# Substitutions in a nanobody designed against a RelE/ParE family toxin

The target was a type II toxin-antitoxin system RelE/ParE family toxin from Bacillota.

Target sequence: MCYEVIPTDKFISDLKFYINKRKYKHIDDDVDIVVEQLEKGVLVGDTINDIKLPNGEDAFKARAKNTDTRVGQSNGYRIIYYVIQNEKTIFLLTVYYKKDDNRIPSKNEIIEIINEFYS

Starting nanobody, numbered sequentially along the chain: QVQLVETGGGLVQPGGSLRLSCTASGFRIIWNAMNWVRQAPGKGLEWLSSILPGGGNKLYADSVKGRFTISRDNAKNTLYLQMNSLQPDDTAVYFCAKDKDAASPFDMAYWGQGTQVTVSS

Computed backbone of the complex, before any changes:
Amino acid sequence: MCYEVIPTDKFISDLKFYINKRKYKHIDDDVDIVVEQLEKGVLVGDTINDIKLPNGEDAFKARAKNTDTRVGQSNGYRIIYYVIQNEKTIFLLTVYYKKDDNRIPSKNEIIEIINEFYS
Amino acid sequence: QVQLVETGGGLVQPGGSLRLSCTASGFRIIWNAMNWVRQAPGKGLEWLSSILPGGGNKLYADSVKGRFTISRDNAKNTLYLQMNSLQPDDTAVYFCAKDKDAASPFDMAYWGQGTQVTVSS
């Protein structure tokens, strides 16, 4: 294993929301496809260009299918994660379903999640 | 289907150490609270320790604080219990258990078959 993947409390709260309030019982399997790649050091997804981190570290947005609503990666979940390469550690910051408009974070909200992690 | 398999039990002298492992399949331990529970001969179940998802907060029963350490390796989908300073009254079958779901802490719905730990001279 190249990287340790650690979900934040926010990420776990997001999972609980989708399982309990939206009944997406397969969200952990769908996210796990991405997590397995991250554990191997394959940093899937795109960098989030408008976020400047103090240490030059990168935040990423990965895509996952949503089995429960039968959509592929293009219309499925988004996983925001953060890489600390010198510690070989990845933090899963938040997950949201693209089609759940009320749950889509703004760039400022993503920055706030990241800043809380650094505080 | 959820499966949990405990290994690492055995015979150890008083004061000795063992590390138990619990390999999970059918779900990922990264997303779930995981528990260790034991059953001594002729007694009921005794909860020992839990590790929570997220930040990985760890909880211990008073009877094992300072001697036992729960941990996990999310990539290997494996839960561990490091047991130090073992005494004869730690002799028991040790089980790992998964809570029913992320919203139901300590509602341990899925159990392994257990591994025997015997502490004897």
């Amino acid at each position: 294993m190249c990287y340790e993947v650690i979900p934040t409390d926010k990420f776990i709260s997001d999972l609980k929301f989708y399982i309990n309030k939206r009944k997406y019982k397969h969200i952990d399997d769908d996210v796990d496809i991405v997590v397995e790649q991250l554990e191997k050091g394959v940093l899937v997804g795109d960098t989030i260009n408008d976020i400047k981190l103090p240490n030059g570290e990168d935040a990423f947005k990965a895509r996952a299918k949503n089995t429960d609503t039968r959509v592929g990666q293009s219309n499925g979940y988004r996983i925001i994660y953060y890489v600390i390469q010198n510690e070989k550690t990845i933090f899963l910051l938040t997950v949201y379903y693209k089609k759940d408009d009320n749950r889509i974070p703004s760039k400022n909200e993503i920055i706030e999640i990241i800043n809380e992690f650094y505080s | 289907q959820v499966q949990l398999v405990e290994t690492g039990g055995g015979l150890v002298q008083p004061g000795g150490s063992l590390r138990l492992s619990c390999t999970a399949s059918g779900f990922r331990i990264i997303w779930n609270a995981m528990n260790w529970v034991r059953q001594a001969p002729g007694k009921g179940l005794e909860w020992l320790s839990s590790i929570l998802p997220g930040g990985g907060n760890k909880l211990y029963a008073d009877s094992v604080k300072g001697r036992f350490t729960i941990s996990r390796d999310n990539a290997k989908n494996t839960l561990y219990l490091q047991m130090n300073s073992l005494q004869p009254d730690d002799t028991a079958v040790y089980f790992c258990a998964k809570d029913k779901d992320a919203a139901s802490p300590f509602d341990m719905a899925y159990w392994g078959q257990g591994t025997q730990v015997t502490v004897s001279s």

All structures and effects described here were computed, and none was confirmed by experiment.

1. The first mutant combined I30S and N32R in CDR1 with L52I in CDR2, and was predicted to bind far better than the starting design. Ile30 had rested against the target's strand residues Val5 and Pro7, whereas Ser30 hydrogen-bonded to Glu39 on an acidic target helix. Asn32 had lacked a steady partner, but the longer, positively charged Arg32 lay against target Asp28 and formed a salt bridge with target Asp32. Neither residue at position 52 made a steady contact. The pose shifted, bringing binder Arg28 against target Val35 and Glu36, while binder Trp31 left target Phe11 and Leu92. A better match to the acidic helix probably explained the gain, although no substitution was isolated. This mutant became the parent.

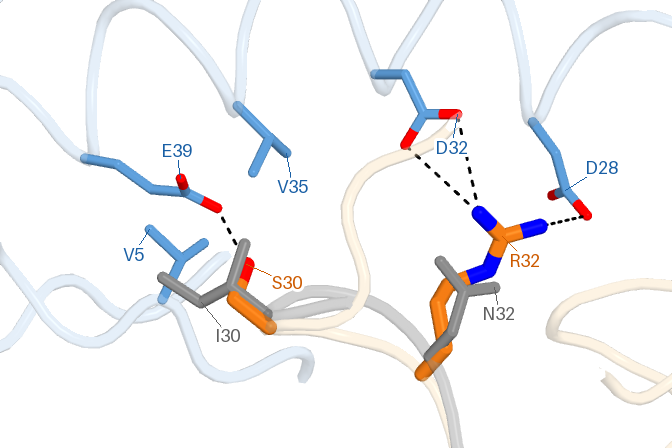
I30S and N32R are shown near target Asp28, Asp32 and Glu39, with old side chains gray, new ones orange and target residues blue. Each close-up shows one of several predicted models, with close polar atoms joined by dashes; only those that persist from model to model count as bonds in the text.

2. R32H, G54H and D101G, one in each CDR, were predicted to destabilize the complex greatly. In the parent, Arg32 had paired with target Asp32, Gly54 had grazed target Ile6, and Asp101 had leaned on target Ile19. The mutant could not be placed reliably, so its contacts were unknown. Histidine, shorter and mostly uncharged, may have been a poor replacement for arginine. The parent was kept.

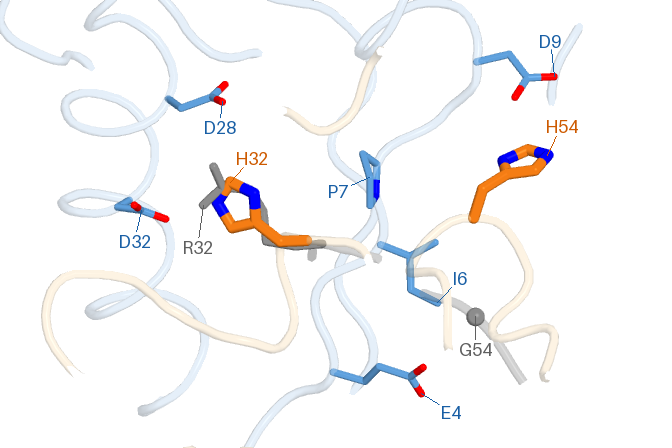
G54H and R32H are shown with target Ile6, Pro7, Asp28 and Asp32.

3. A mutant carrying F27N and W31F in CDR1 and A103Q in CDR3 was predicted to bind much worse. The parent's Trp31 had nestled among target Pro7, Leu15, Val31 and Val35 while hydrogen-bonding to target Asp32. Phenylalanine would cover less of that hydrophobic patch and has no ring NH to donate. However, Phe27 and Ala103 had also touched the target, and no dependable pose emerged to separate the effects.

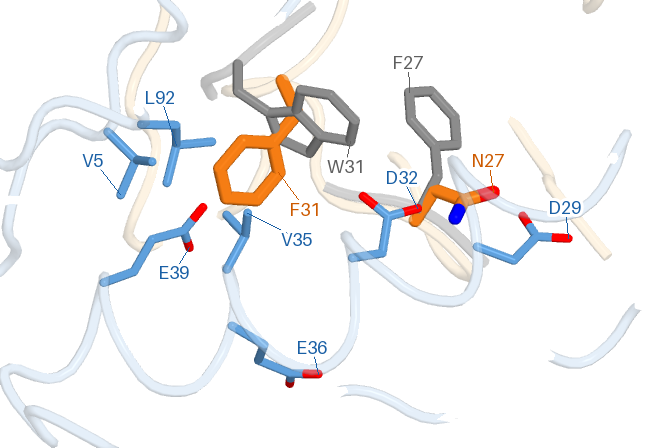
W31F and F27N are shown with target Asp32, Val35 and Leu92.

4. The CDR1 substitutions F27M, S30D and R32H were predicted to be very harmful. The binding geometry was uncertain, but charge offered a plausible reason. Aspartate put a negative group where Ser30 had bonded to target Glu39, and histidine largely removed the positive charge facing target Asp32.

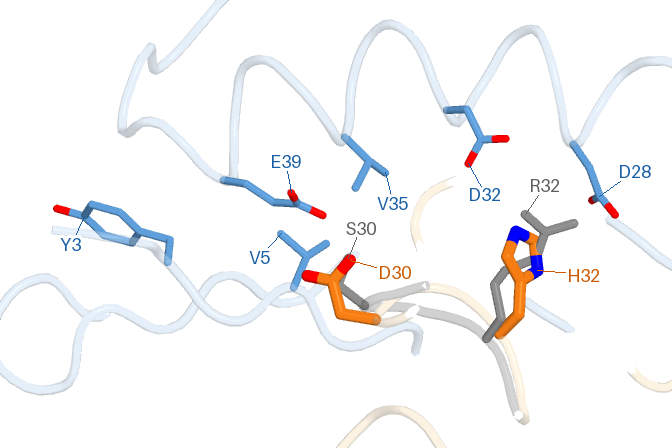
R32H and S30D are shown with target Asp28, Asp32 and Glu39.

5. In CDR3, D101N with S104D was predicted to destabilize the complex severely. Asp101 had contacted target Ile19, while Ser104 had no lasting partner. The pair effectively moved a negative charge along the loop, but the mutant had no clear pose, and the parent's contacts did not explain so large a loss.

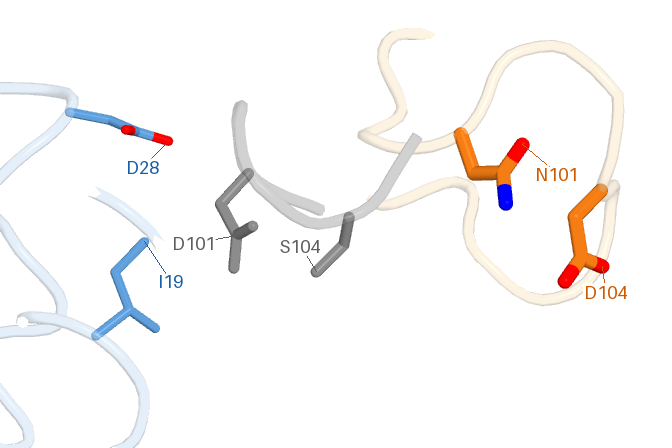
D101N and S104D are shown with target Ile19 and Asp28.

6. With G54P in CDR2 and D101T and A103R in CDR3, the nanobody was predicted to bind far worse. Ala103 had fitted against Lys16 and Ile19 on another target helix, where arginine could bring both crowding and charge repulsion. Proline might also have restricted the backbone at position 54. No trustworthy pose was available to check either idea.

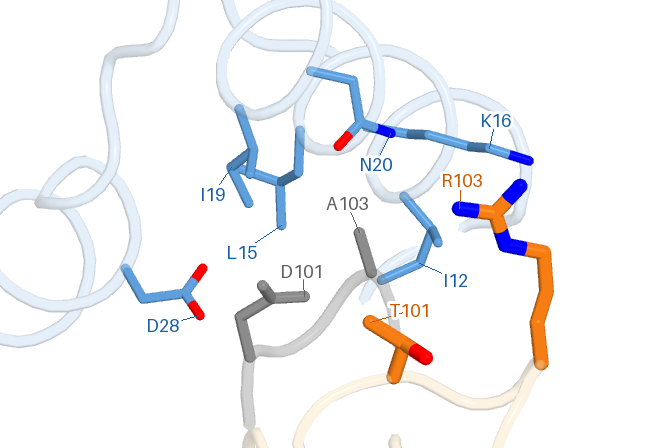
A103R and D101T are shown with target Lys16, Ile19 and Asn20.

7. S30I, G55S and A102I, spread across the CDRs, were predicted to be highly harmful. Ile30 traded the hydrogen bond to target Glu39 for contact with target Val5, and Ser55 only brushed target Asp9. Ala102 had touched target Leu15 and made a backbone hydrogen bond to target Asp28. Ile102 spread over target Ile12, Leu15 and Lys16 but lacked that bond. The added hydrophobic contact apparently did not repay the polar contacts lost.

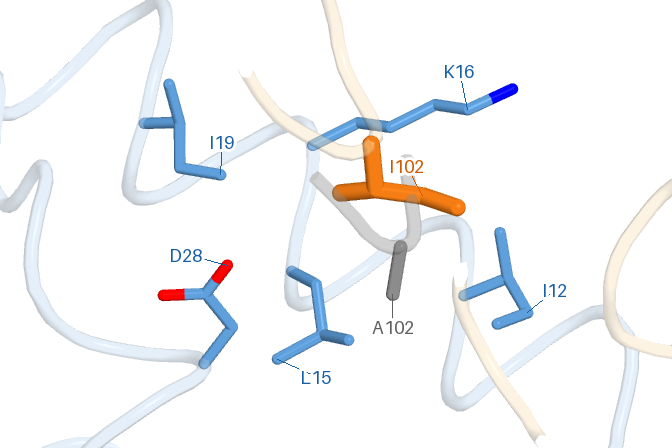
A102I is shown with target Ile12, Leu15, Lys16 and Asp28.

8. Together, R28K, W31L and G54S were predicted to destabilize the complex markedly. In CDR1, Arg28 had stretched along target Asp32, Val35 and Glu36 and formed a salt bridge with target Glu39. Lysine kept the charge without arginine's broad guanidinium group, and leucine offered much less surface than Trp31. Either could have mattered, but the mutant's placement remained unresolved.

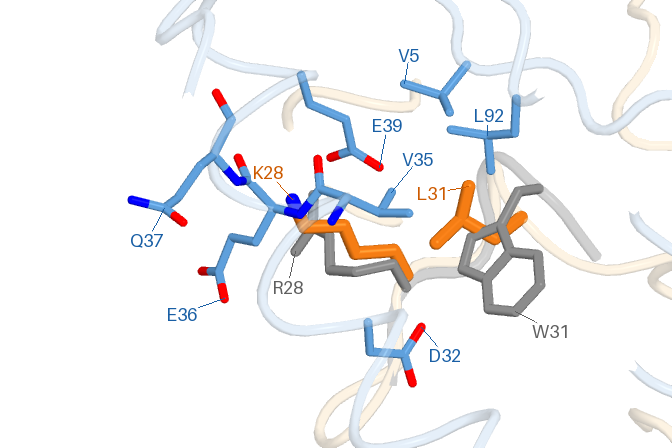
W31L and R28K are shown with target Asp32, Val35, Glu36 and Glu39.

9. The mutant with R28L, S30F and G55N was predicted to bind much worse than the parent. Arg28 and Ser30 had both engaged target Glu39, and neither hydrophobic replacement could satisfy a carboxylate. This seemed a likelier cause than the change at Gly55, which had no steady contact, though the new pose was unreliable.

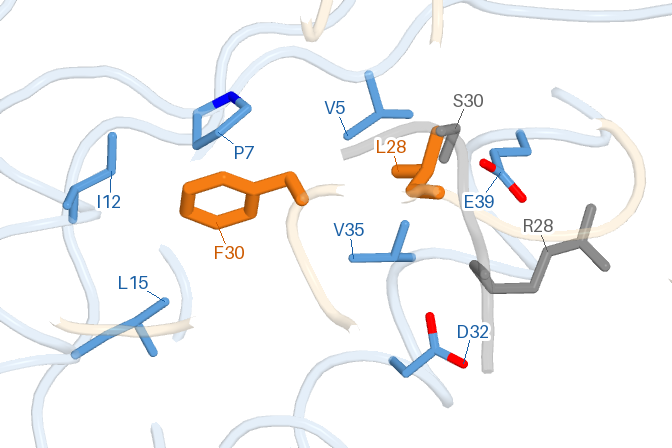
R28L and S30F are shown with target Val5, Pro7, Val35 and Glu39.

10. Combining R28E, S30G and G54T was predicted to be very harmful. Glutamate reversed the charge beside target Asp32, Glu36 and Glu39, and glycine removed the hydroxyl of binder Ser30. Repulsion from the acidic helix was a reasonable inference, although no convincing binding mode was found.

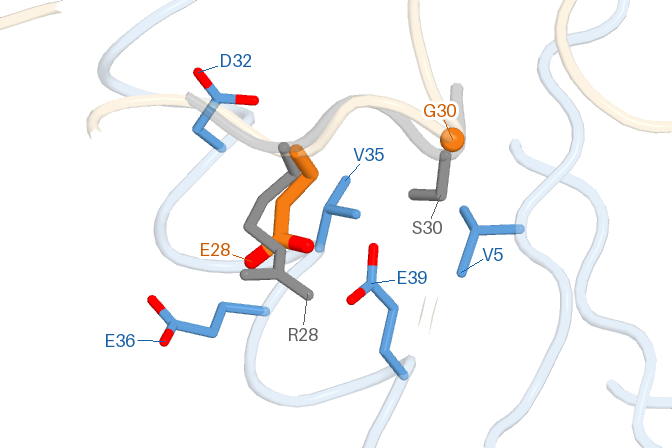
R28E and S30G are shown with target Asp32, Glu36 and Glu39.

11. S30I and R32N, joined by P105V in CDR3, were predicted to destabilize the complex greatly. Ile30 left target Glu39 for target Val5 and Pro7, Asn32 lost the salt bridge, and Val105 merely skimmed target Lys16. The pose shifted, and binder Arg28 gained a salt bridge to target Asp32 but came away from target Val35 and Glu36. Restoring the original CDR1 thus brought back several of the starting contacts.

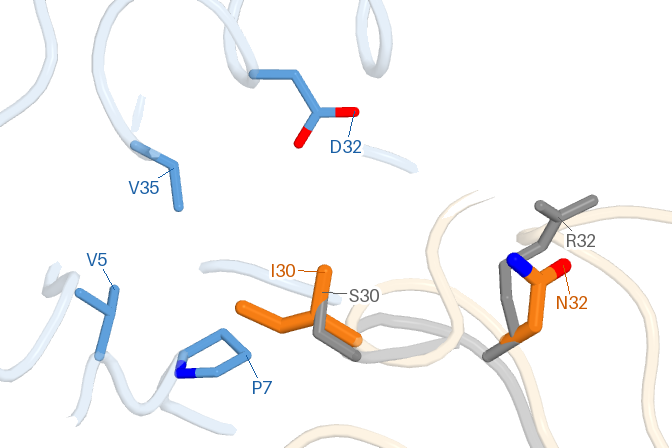
S30I and R32N are shown with target Val5, Pro7, Asp32 and Val35.

12. When S30I and R32N came with G55S instead, the mutant was again predicted to bind far worse. Ile30 settled on target Pro7, Asn32 found no steady partner, and Ser55 made a backbone hydrogen bond to target Asp9. The pose moved and binder Arg28 again withdrew from target Val35 and Glu36, pointing toward the shared CDR1 substitutions as the cause.

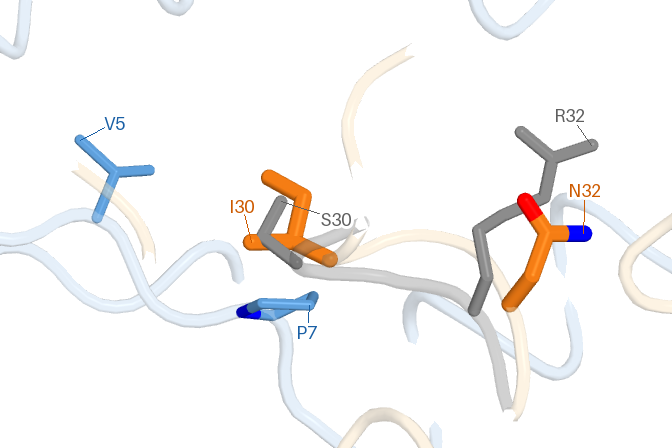
S30I and R32N are shown with target Val5 and Pro7.

13. The pair S30T and A103Y was predicted to be strongly harmful. Threonine retained a hydroxyl for target Glu39 but added a methyl branch, while tyrosine put a large ring where alanine had met target Lys16 and Ile19. Crowding in CDR3 was plausible, but without a reliable pose the conservative substitution could not be cleared.

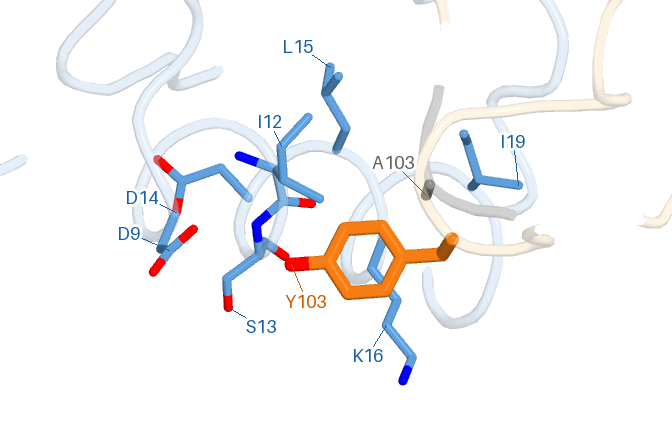
A103Y is shown with target Ile12, Leu15, Lys16 and Ile19.

14. W31I, G54L and A103I were predicted to destabilize the complex by a wide margin. Ile31 made only glancing contact with the patch that tryptophan had filled. Leu54 reached target Asp9 and Ile103 added target Asn20, but in the shifted pose binder Asp101 left target Ile19, and binder Ala102 lost its backbone bond to target Asp28. Extra contact at the edges seemingly could not make up for a looser center.

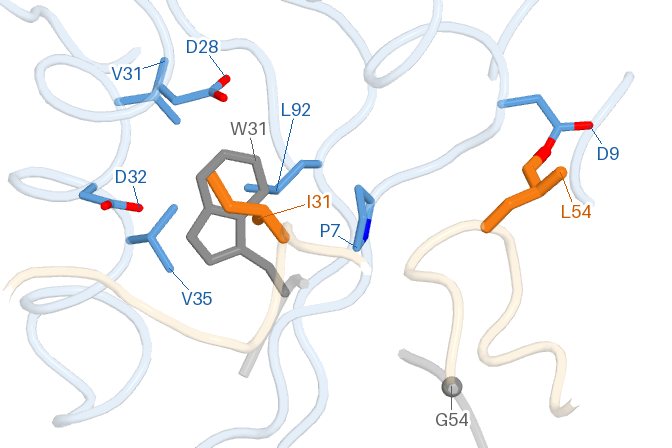
W31I and G54L are shown with target Pro7, Asp9, Val31 and Val35.

15. With R32N and the CDR3 substitution M108I, the nanobody was predicted to bind much worse. Neither residue at position 108 touched the target steadily, so losing Arg32 was the likelier cause, though an indirect effect remained possible. Its salt bridge disappeared, the pose shifted, and the unchanged Ser30 lost its bond to target Glu39. Arg32 therefore appeared to help hold CDR1 in register.

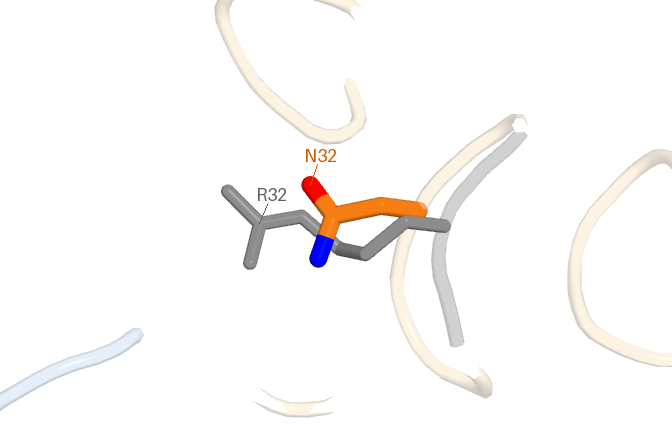
R32N is shown, with no target residue near enough to be drawn.

16. In CDR2, P53Y and G55P were predicted to stabilize the complex. Pro53 had contacted target Pro7, and the larger Tyr53 spanned both Pro7 and Ile12 of the target. Pro55 lightly touched target Ile6, where glycine had made no steady contact. Binder Arg28 lost target Val35, and framework Ala75 lost target Cys2. Broader hydrophobic coverage or a stiffer loop could have supplied the gain, but the two were not separated. This mutant became the parent.

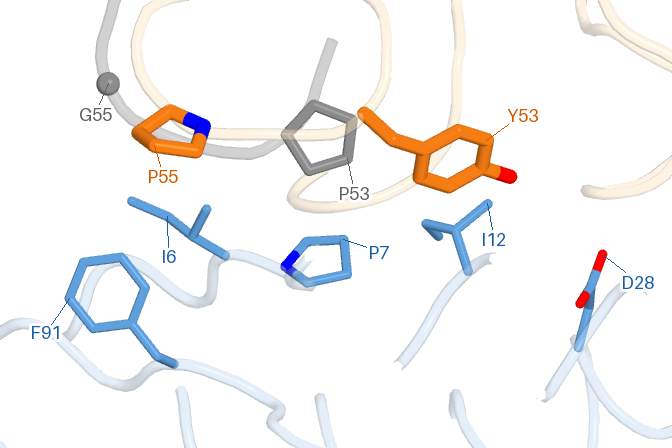
P53Y and G55P are shown with target Ile6, Pro7 and Ile12.

17. Against the new parent, R32N, Y53P and A102I were predicted to be very harmful. In that parent, Arg32 had formed salt bridges with target Asp28, Asp29 and Asp32, and Asn32 kept none of them. Pro53 had no steady contact, and binder Trp31 lost its hydrogen bond to target Asp32. Ile102 again reached target Ile12 while giving up the backbone bond to target Asp28. Any of these losses could have contributed.

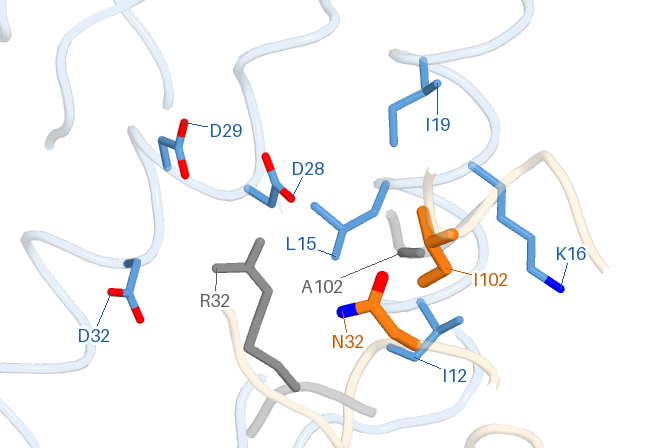
A102I and R32N are shown with target Ile12, Leu15, Asp28, Asp29 and Asp32.

18. S30K with G54V was predicted to destabilize the complex severely. Lysine might seem suited to target Glu39, but it may have been too long for the space serine had occupied. Valine added bulk where Gly54 had skirted target Ile6 and Pro7. The mutant's pose was too uncertain to distinguish these explanations.

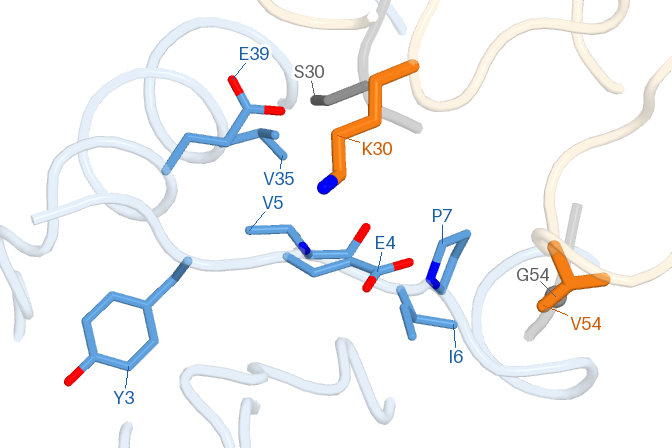
S30K and G54V are shown with target Ile6, Pro7 and Glu39.

19. The mutant bearing R32N and Y53P was predicted to bind far worse. Asn32 made no steady contact with the target's aspartates, and Pro53 retained target Ile12 but not Pro7. Binder Trp31 also lost target Leu15 and its hydrogen bond to target Asp32. These reversions thus produced a large predicted loss even without A102I, and the parent was kept.

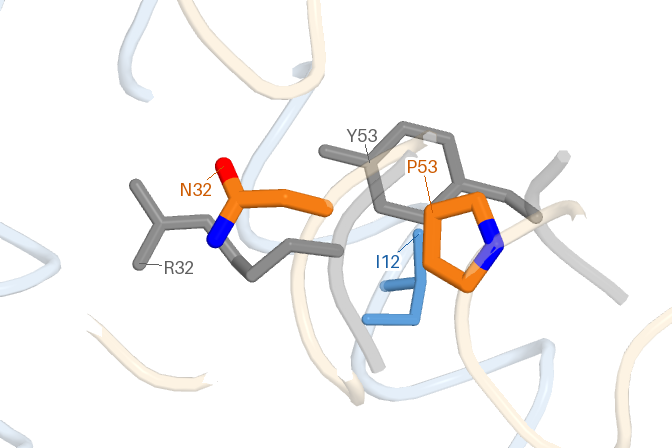
R32N and Y53P are shown with target Ile12.

The best design was mutant 16, which carried I30S, N32R, L52I, P53Y and G55P. Its interface was modelled with confidence, and it was predicted to bind far better than the starting nanobody.

Final sequence: QVQLVETGGGLVQPGGSLRLSCTASGFRISWRAMNWVRQAPGKGLEWLSSIIYGPGNKLYADSVKGRFTISRDNAKNTLYLQMNSLQPDDTAVYFCAKDKDAASPFDMAYWGQGTQVTVSS

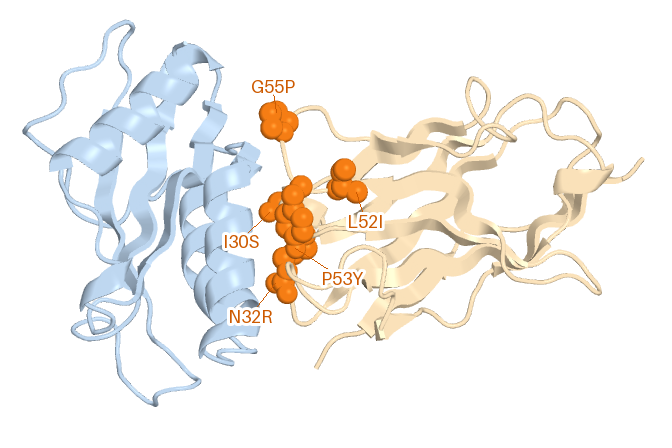
The final complex is shown with the target pale blue, the binder pale orange and the side chains that differ from the start as orange spheres.

For this target, the predictions favored a CDR1 matched to the acidic helix. That meant arginine at binder position 32 for the target's Asp28, Asp29 and Asp32, with arginine at 28 and a small serine at 30 for target Glu39. Between them, tryptophan at 31 covered the hydrophobic patch and supplied a hydrogen bond. In CDR2, they favored Tyr53 over target Pro7 and Ile12, accompanied by Gly54 and Pro55. In CDR3, they favored Asp101 beside target Ile19 and small alanines at 102 and 103 against target Leu15, Lys16 and Ile19.

The predictions disfavored removing positive charge from CDR1 or adding negative charge to it, shrinking Trp31, enlarging binder positions 30, 54, 102 or 103, and trading hydrogen bonds for hydrophobic bulk. Because every mutant carried several substitutions, each of these single-position preferences remained an inference.